# Nanobody mutations at the surface of a Longimonas DNA methylase

An asparagine just past the end of a helix marks the binding site on this DNA methylase from Longimonas. Exposed leucines line the helix, and charged residues lie nearby.

Target sequence, possibly a single domain of the enzyme: MTRFPYDRNLRPLARALRKNMTKSERRLWTHLRRKQRGYTFNQQFIIGRYIVDFYARQLRLAIEVDGVTHDYEQGDGSDAERQRALEALGITMLRFSSTRIFKDLEQVLYEIDACIDGCERKRRSQ

Starting nanobody: QVQLVESGGGLVQPGGSLRLSCAASRSRIKIRIMGWYRQAPGKERESVASHTGDGFTEYADSVKGRFTISRDNAKNTVYLQMNSLKPEDTAVYYCTTIGRSGSPLSWGQGTQVTVSS

Computed backbone of the complex, before any changes:
């Protein structure tokens, strides 16, 4: 799968994020790594001018873990712009709160697996 | 959007020190990573140092042991202490930020550091 263009200035920052993942990111990663769900996920992957938490290139599937509510607010609607930009590239976006990662992990994994199945059907029909 | 204000640049002799600071002006937004890049004339912009809110730091090999990044999370301000400066450190230094998941990379306007013999 050809990689989307991306801002190379983000490389050092993505590396720093991989070396210091949050507790919720690390918890989810232990269930994504080593092709446990049938596909390779990359951590802190750069697409365009954005860094996504986990990304499966074969599926064009991004999975993100969000912190407390005010950490998501950047003003002026930047979250919506980011979401729209990534979806316009054909990327499927899943977002889970850190609370769900700690308190509802089995359901989170079920939703991830269901999303993976949907991504597989979509790609086979192409 | 985050506004970044750098300060502390200037002219210094080799072996001297400077301390850069950069304040992010959107106080309700928690910035996950703040850092410093630099760009010398005719060269590509390069990472110098970065700091997560959790205290993890990363440095370019060329500045390890000489530069120290620190951060005041309450003020969303990052500092770069630059010691043992060399002519090769001459560049425009840019503060950068990345917020959690909804934020693109943000840049300040830069501050000039000149290390002249």
């Amino acid at each position: 799968m050809t990689r989307f263009p991306y801002d190379r200035n983000l490389r050092p920052l993505a590396r720093a994020l991989r070396k210091n993942m949050t507790k919720s990111e690390r918890r989810l990663w232990t269930h994504l790594r080593r092709k446990q769900r049938g596909y390779t996920f990359n951590q802190q992957f750069i697409i365009g001018r954005y860094i996504v938490d986990f990304y499966a290139r074969q599926l064009r599937l991004a999975i993100e873990v969000d912190g407390v509510t005010h950490d998501y607010e950047q003003g002026d609607g930047s979250d919506a712009e980011r979401q729209r930009a990534l979806e316009a590239l054909g990327i499927t976006m899943l977002r889970f709160s850190s609370t769900r990662i700690f308190k509802d992990l089995e359901q989170v994994l079920y939703e991830i697996d269901a999303c993976i199945d949907g991504c597989e059907r979509k790609r086979r029909s192409q | 959007q985050v506004q970044l204000v750098e300060s502390g640049g200037g002219l210094v002799q080799p072996g001297g020190s400077l301390r850069l600071s950069c304040a992010a002006s959107r106080s309700r937004i928690k910035i996950r990573i703040m850092g410093w890049y630099r760009q010398a004339p005719g060269k590509e912009r390069e990472s110098v140092a970065s700091h997560t809110g959790d205290g993890f730091t990363e440095y370019a090999d060329s500045v390890k042991g000489r530069f120290t990044i620190s951060r005041d999370n309450a003020k969303n301000t990052v500092y770069l202490q630059m010691n043992s400066l060399k002519p090769e450190d001459t560049a425009v230094y840019y503060c950068t930020t990345i917020g959690r998941s909804g934020s693109p990379l943000s840049w300040g306007q830069g501050t000039q550091v000149t290390v002249s013999s």

All structures and binding outcomes are predictions from modelled interfaces, not measurements. Numbering is sequential along each chain and follows no antibody scheme. Mutations are always in the binder, and each design is compared with the parent sequence, the best design up to that point.

At the start, binder T52 hydrogen-bonds to that asparagine, target N20, and binder F56 lies against it. Binder R32, I33 and L105 cover target L17, L13 and L10, respectively.

## CDR3 and the edge of CDR1

The predicted outcome of G to P at position 99 with G to K at position 102 is a gain in binding. Within CDR3, G102 only grazes target R82, whereas K102 forms salt bridges with target E25 and D53 and a backbone hydrogen bond to R82. The pose shifts, and binder S101 loses its own bond to that arginine. Position 99 has no steady contact before or after. Pairing lysine with two carboxylates is a plausible cause, although proline may also help by stiffening the loop. Both mutations are carried forward.

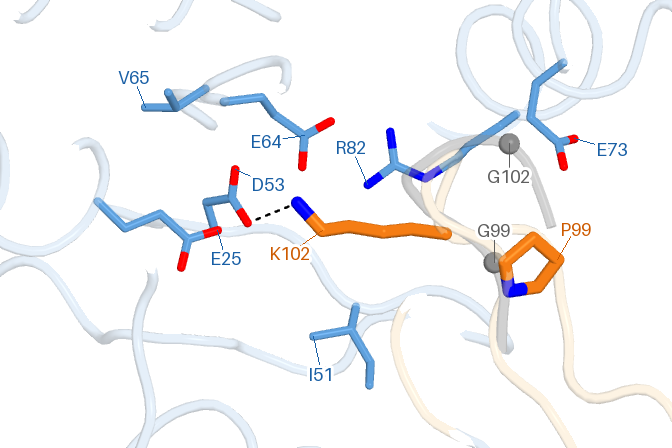
G to P at position 99 and G to K at position 102 near target E25, D53 and R82, with the old binder laid onto the new pose, old side chains gray, new ones orange and target residues blue. Throughout, dashed lines are the polar contacts of just the one model drawn; the text goes by what most predictions agree on, which may be fewer bonds.

The computed effect of K to T at position 30 on binding is neutral. Either side chain at this CDR1 position merely brushes target T69, so there seems little to gain or lose. The parent sequence keeps K30.

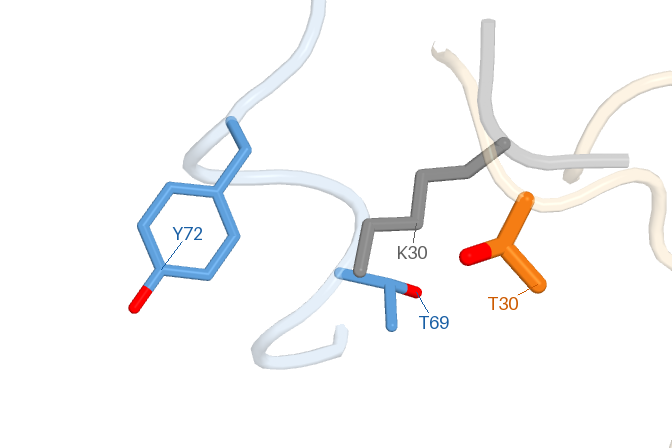
K to T at position 30, beside target T69 and Y72.

## CDR2 at the end of the helix

Carrying R to L at position 28 and F to T at position 56, the nanobody is predicted to be a weaker binder than the parent sequence. In CDR1, R28 rests on target Y72, but L28 finds no lasting partner, and neighbouring I29 leaves target E73. In CDR2, the F56 ring spans target A16, K19 and N20, while threonine reaches only N20, adding a hydrogen bond there. Either loop could account for the decline, and neither mutation is kept.

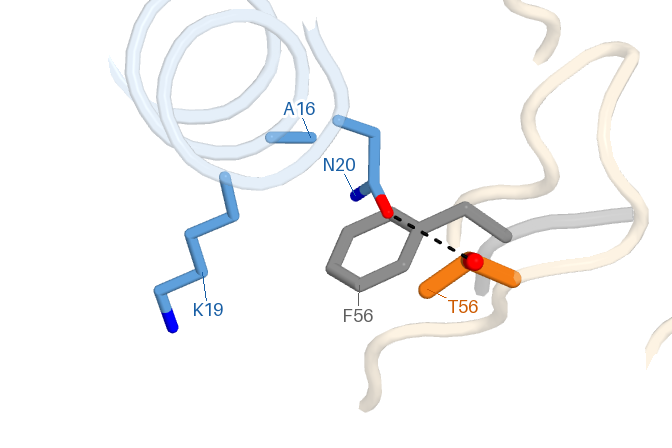
F to T at position 56, with target A16, K19 and N20.

After F to L at position 56 alone, the binder is expected to bind more loosely. Leucine holds target K19 and N20 but misses A16, and may fit this surface less well than a flat ring. New contacts from binder Q1, K102 and L105 to target D76, L17 and L13, respectively, apparently do not compensate. F56 stays.

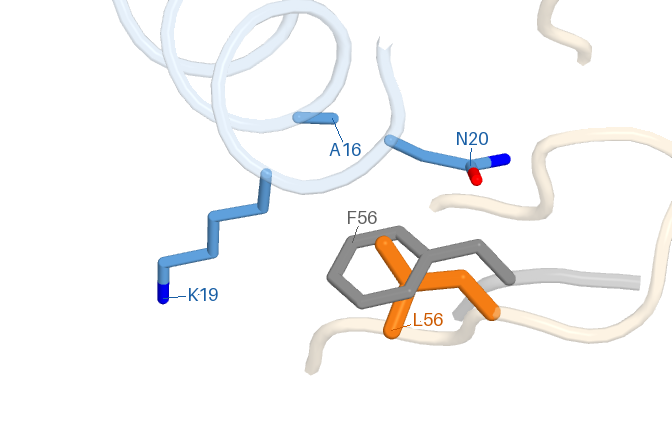
F to L at position 56, with target A16, K19 and N20.

The short version for F to G at position 56: no predicted change in binding. Glycine scarcely reaches target N20, and the contacts around that asparagine rearrange. Binder R32 gains a hydrogen bond to its backbone, binder T52 trades a hydrogen bond for packing, and binder D54 loses its bond. This rearrangement may offset the missing ring. Since glycine also gives up target A16, that loss alone cannot explain the leucine result. The parent sequence is unchanged.

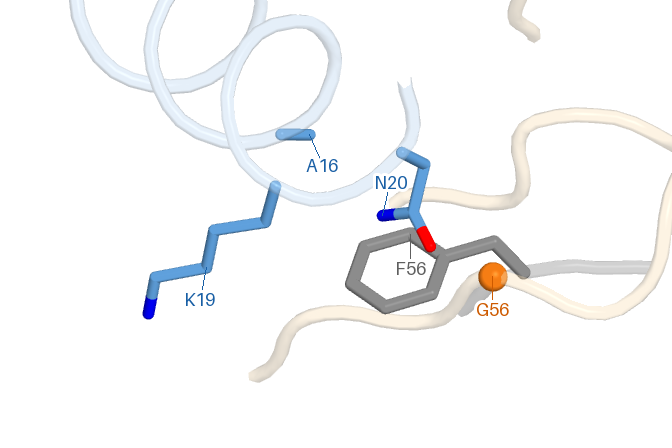
F to G at position 56, with target A16, K19 and N20.

## The hydrophobic face and its rim

I to L at position 98: a better binder, by prediction. In CDR3, I98 sits against target L13, while L98 meets target I51 on a strand. Binder L105 takes over target L13, and binder K102 settles against target L17 and I51. Moving the side-chain branch outward seems to let the loop fit this nonpolar patch more closely. Binder K102 loses its backbone bond to target R82, and binder E58 its packing against target K19. L98 joins the parent sequence.

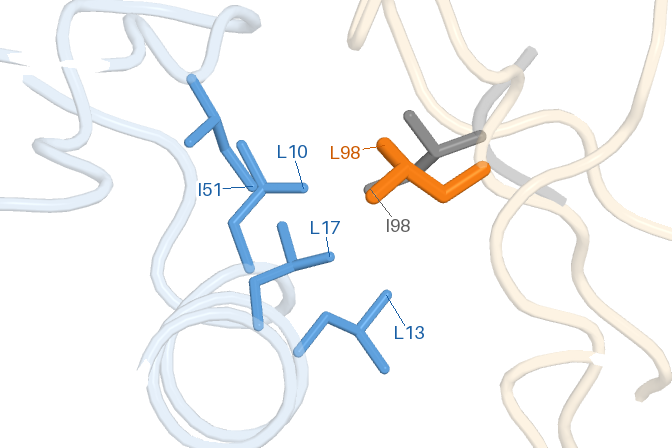
I to L at position 98, among target L10, L13, L17 and I51.

The modelled outcome of M to T at position 34 with D to G at position 54 is a loss of binding. Glycine removes the hydrogen bond from CDR2 residue D54 to target N20. Position 34, in CDR1, has no steady target contact in either form, but could influence how the loop is supported. Binder K102 also loses its contacts with target L17, E25 and Q44. The two effects cannot be separated, and the design is dropped.

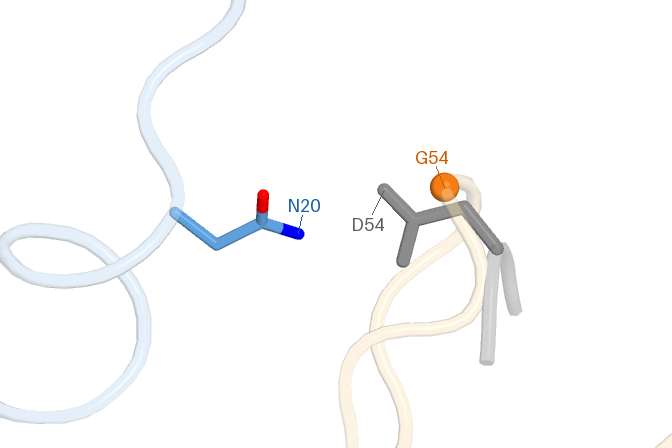
D to G at position 54, next to target N20.

The predicted effect of I to F at position 29 with F to S at position 56 is strongly negative. Binder I29 in CDR1 leans on target Q74, whereas the bulkier F29 makes no stable contact. Serine keeps only target N20 of the ring's former partners. Binder D54 loses its bond to that asparagine, and binder K102 leaves target L17. Weakening two loops at once may explain the size of the drop. Neither mutation is retained.

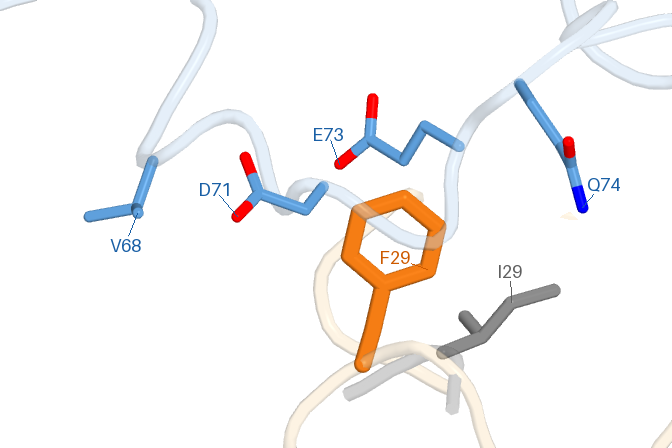
I to F at position 29, near target V68, D71, E73 and Q74.

Carrying I to V at position 33, the design is modelled as a weaker binder than the parent sequence. Both residues touch target L13 and L17 from CDR1, but valine is one carbon smaller and probably fills the space less completely. Binder R100 and K102 also lose packing against target H70 and L17, respectively. I33 remains.

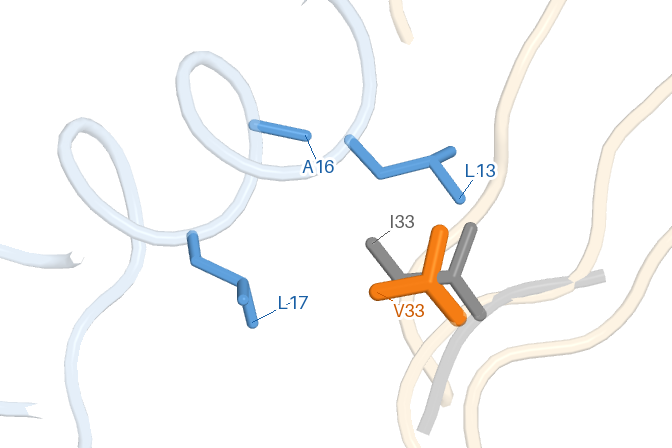
I to V at position 33, facing target L13, A16 and L17.

After R to Y at position 28 and F to W at position 56, the binder is predicted to bind more loosely. R28 has no steady contact in this parent sequence, and tyrosine only skims target D71. Tryptophan retains target K19 and N20 but not A16, so the larger ring brings no new partner. Binder K102 regains its backbone bond to target R82, while binder R100 leaves target H70. The pair is set aside.

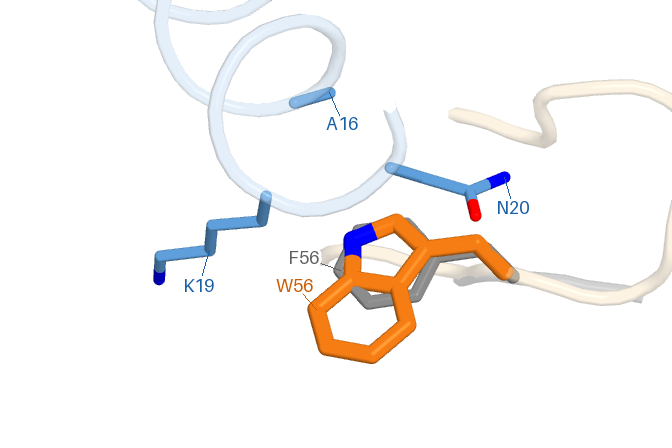
F to W at position 56, with target A16, K19 and N20.

In short, for I to L at position 33 with T to I at position 52: much worse predicted binding. Binder L33 keeps target L13 but loses L17. In CDR2, isoleucine lacks threonine's hydroxyl and exchanges the hydrogen bond to target N20 for nonpolar contact with target A16 and L17. Binder D54 also loses its bond to the asparagine. The added hydrophobic contact appears a poor substitute, though neither mutation is tested alone. Both are discarded.

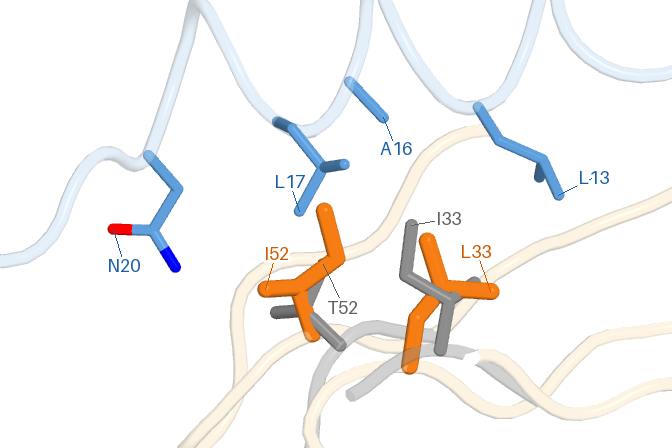
I to L at position 33 and T to I at position 52, with target L13, A16, L17 and N20.

## The acidic pair and neighbouring leucines

S to Y at position 101 with K to S at position 102: a far worse binder in the model. In CDR3, S101 touches target D71, while Y101 lies against target H70 and R82. S102 only brushes target Y50 and S78, giving up lysine's salt bridges to target E25 and D53, its hydrogen bond to Q44 and its packing with L17 and I51. The pose shifts. Losing the lysine is the likeliest cause, although the bulky tyrosine may contribute. The parent sequence stands.

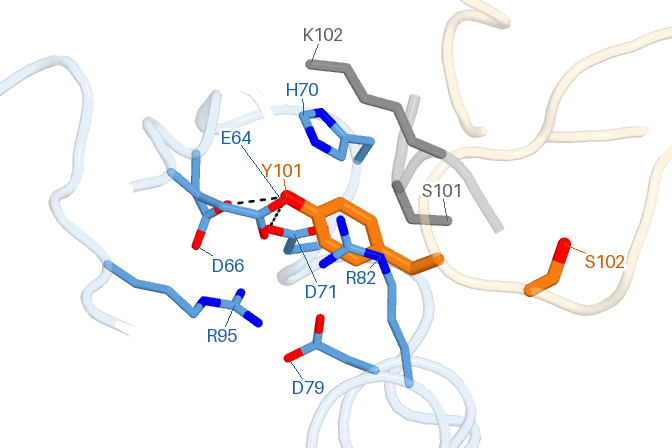
S to Y at position 101 and K to S at position 102 near target H70, D71 and R82, with the old binder laid onto the new pose.

The computed outcome of I to P at position 33 is a large loss of binding. Proline keeps target L17 but not L13, and the pose moves. Binder R32 leaves target L17 and E25 and pairs with target E73 instead. Proline's short ring and restricted backbone probably disturb CDR1 beyond the mutated position. I33 is retained.

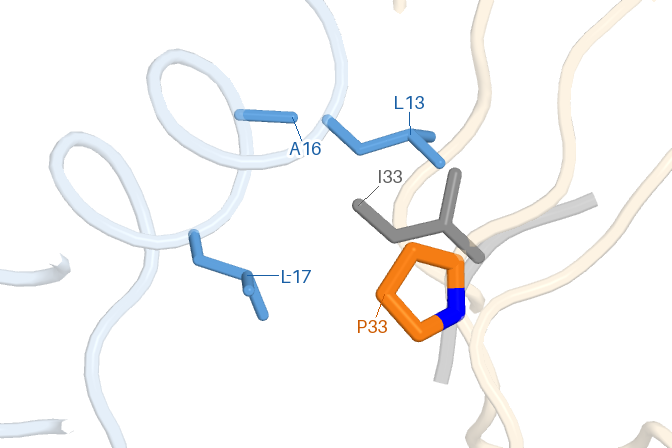
I to P at position 33, facing target L13, A16 and L17.

## CDR3 along the target strand

The expected effect of D to G at position 54 with P to D at position 104 on binding is negative. Binder P104 rests on target R49 and Y50; aspartate adds a salt bridge to R49 but loses Y50. Glycine again removes the hydrogen bond to target N20. Both designs containing G54 fare worse, which suggests that D54 is useful without isolating its role. Neither mutation is adopted.

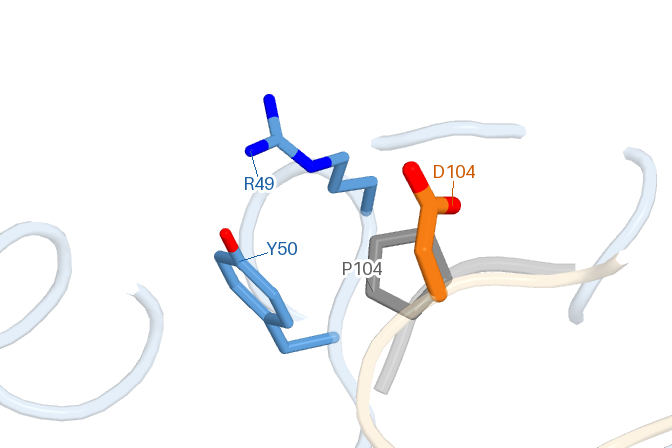
P to D at position 104, beside target R49 and Y50.

Carrying R to F at position 100 and P to G at position 104, the nanobody is predicted to be a stronger binder than the parent sequence. R100 contacts target H70, whereas F100 lies on target T69. Glycine, which has the amide hydrogen and flexibility that proline lacks, replaces packing against target R49 and Y50 with a main-chain hydrogen bond to the backbone of R49. Binder K30 gains contact with target T69 and Y72, and the backbone of binder S101 bonds to target E73. These gains seem to outweigh the lost links from binder R32 to target E25 and binder L105 to target L13. Either mutation could be responsible, and both are carried forward.

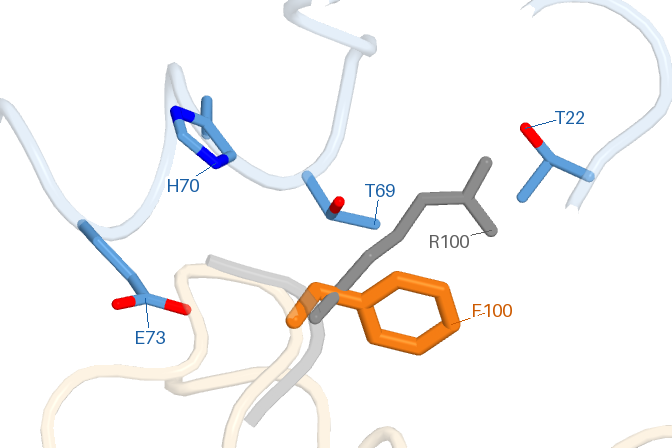
R to F at position 100, near target T22, T69, H70 and E73.

After K to R at position 102 and G to R at position 104, the binder is expected to bind far more loosely. R102 preserves the salt bridges to target E25 and D53 and gains a backbone bond to target R82. However, it loses lysine's packing with target L17 and I51 and the hydrogen bonds to Q44 and the I51 backbone. R104 swaps the backbone bond to target R49 for a salt bridge with target E81. Charge pairing apparently cannot replace a close fit along the strand, and the design is dropped.

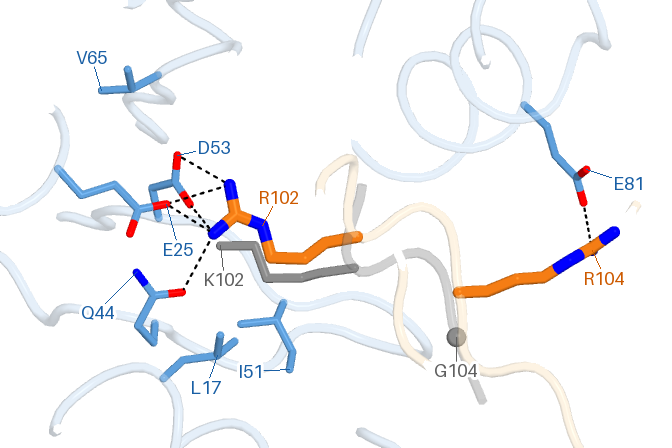
K to R at position 102 and G to R at position 104, with target L17, E25, Q44, I51, D53 and E81.

## The whole interface

The best design carries L98, P99, F100, K102 and G104, all in CDR3. It is predicted to bind far better than the starting nanobody, and its interface is modelled with confidence.

Final sequence: QVQLVESGGGLVQPGGSLRLSCAASRSRIKIRIMGWYRQAPGKERESVASHTGDGFTEYADSVKGRFTISRDNAKNTVYLQMNSLKPEDTAVYYCTTLPFSKSGLSWGQGTQVTVSS

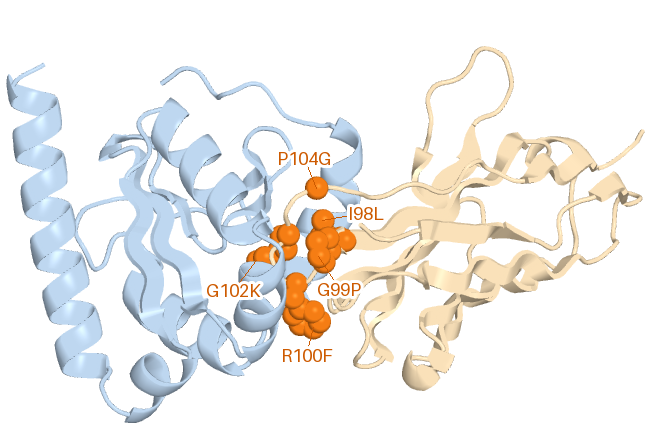
The final complex, with the target pale blue, the binder pale orange and side chains that differ from the start as orange spheres.

The predictions favor lysine at binder position 102, with its charge reaching target E25 and D53 and its aliphatic stem against target L17 and I51. On the hydrophobic face they favor particular shapes: isoleucine at 33 for target L13 and L17, and leucine at 98 for target I51. Phenylalanine at 100 and glycine at 104 are favored as a pair. Around target N20, the preferred binder keeps small hydrogen-bonding residues at 52 and 54 and phenylalanine at 56, although glycine there is tolerated.

The predictions disfavor valine or proline at 33 and leucine at 56. With less certainty, because the mutations come in pairs, they also disfavor removing the polar side chains at 52 or 54, replacing the lysine at 102 even with arginine, and placing a charge at 104.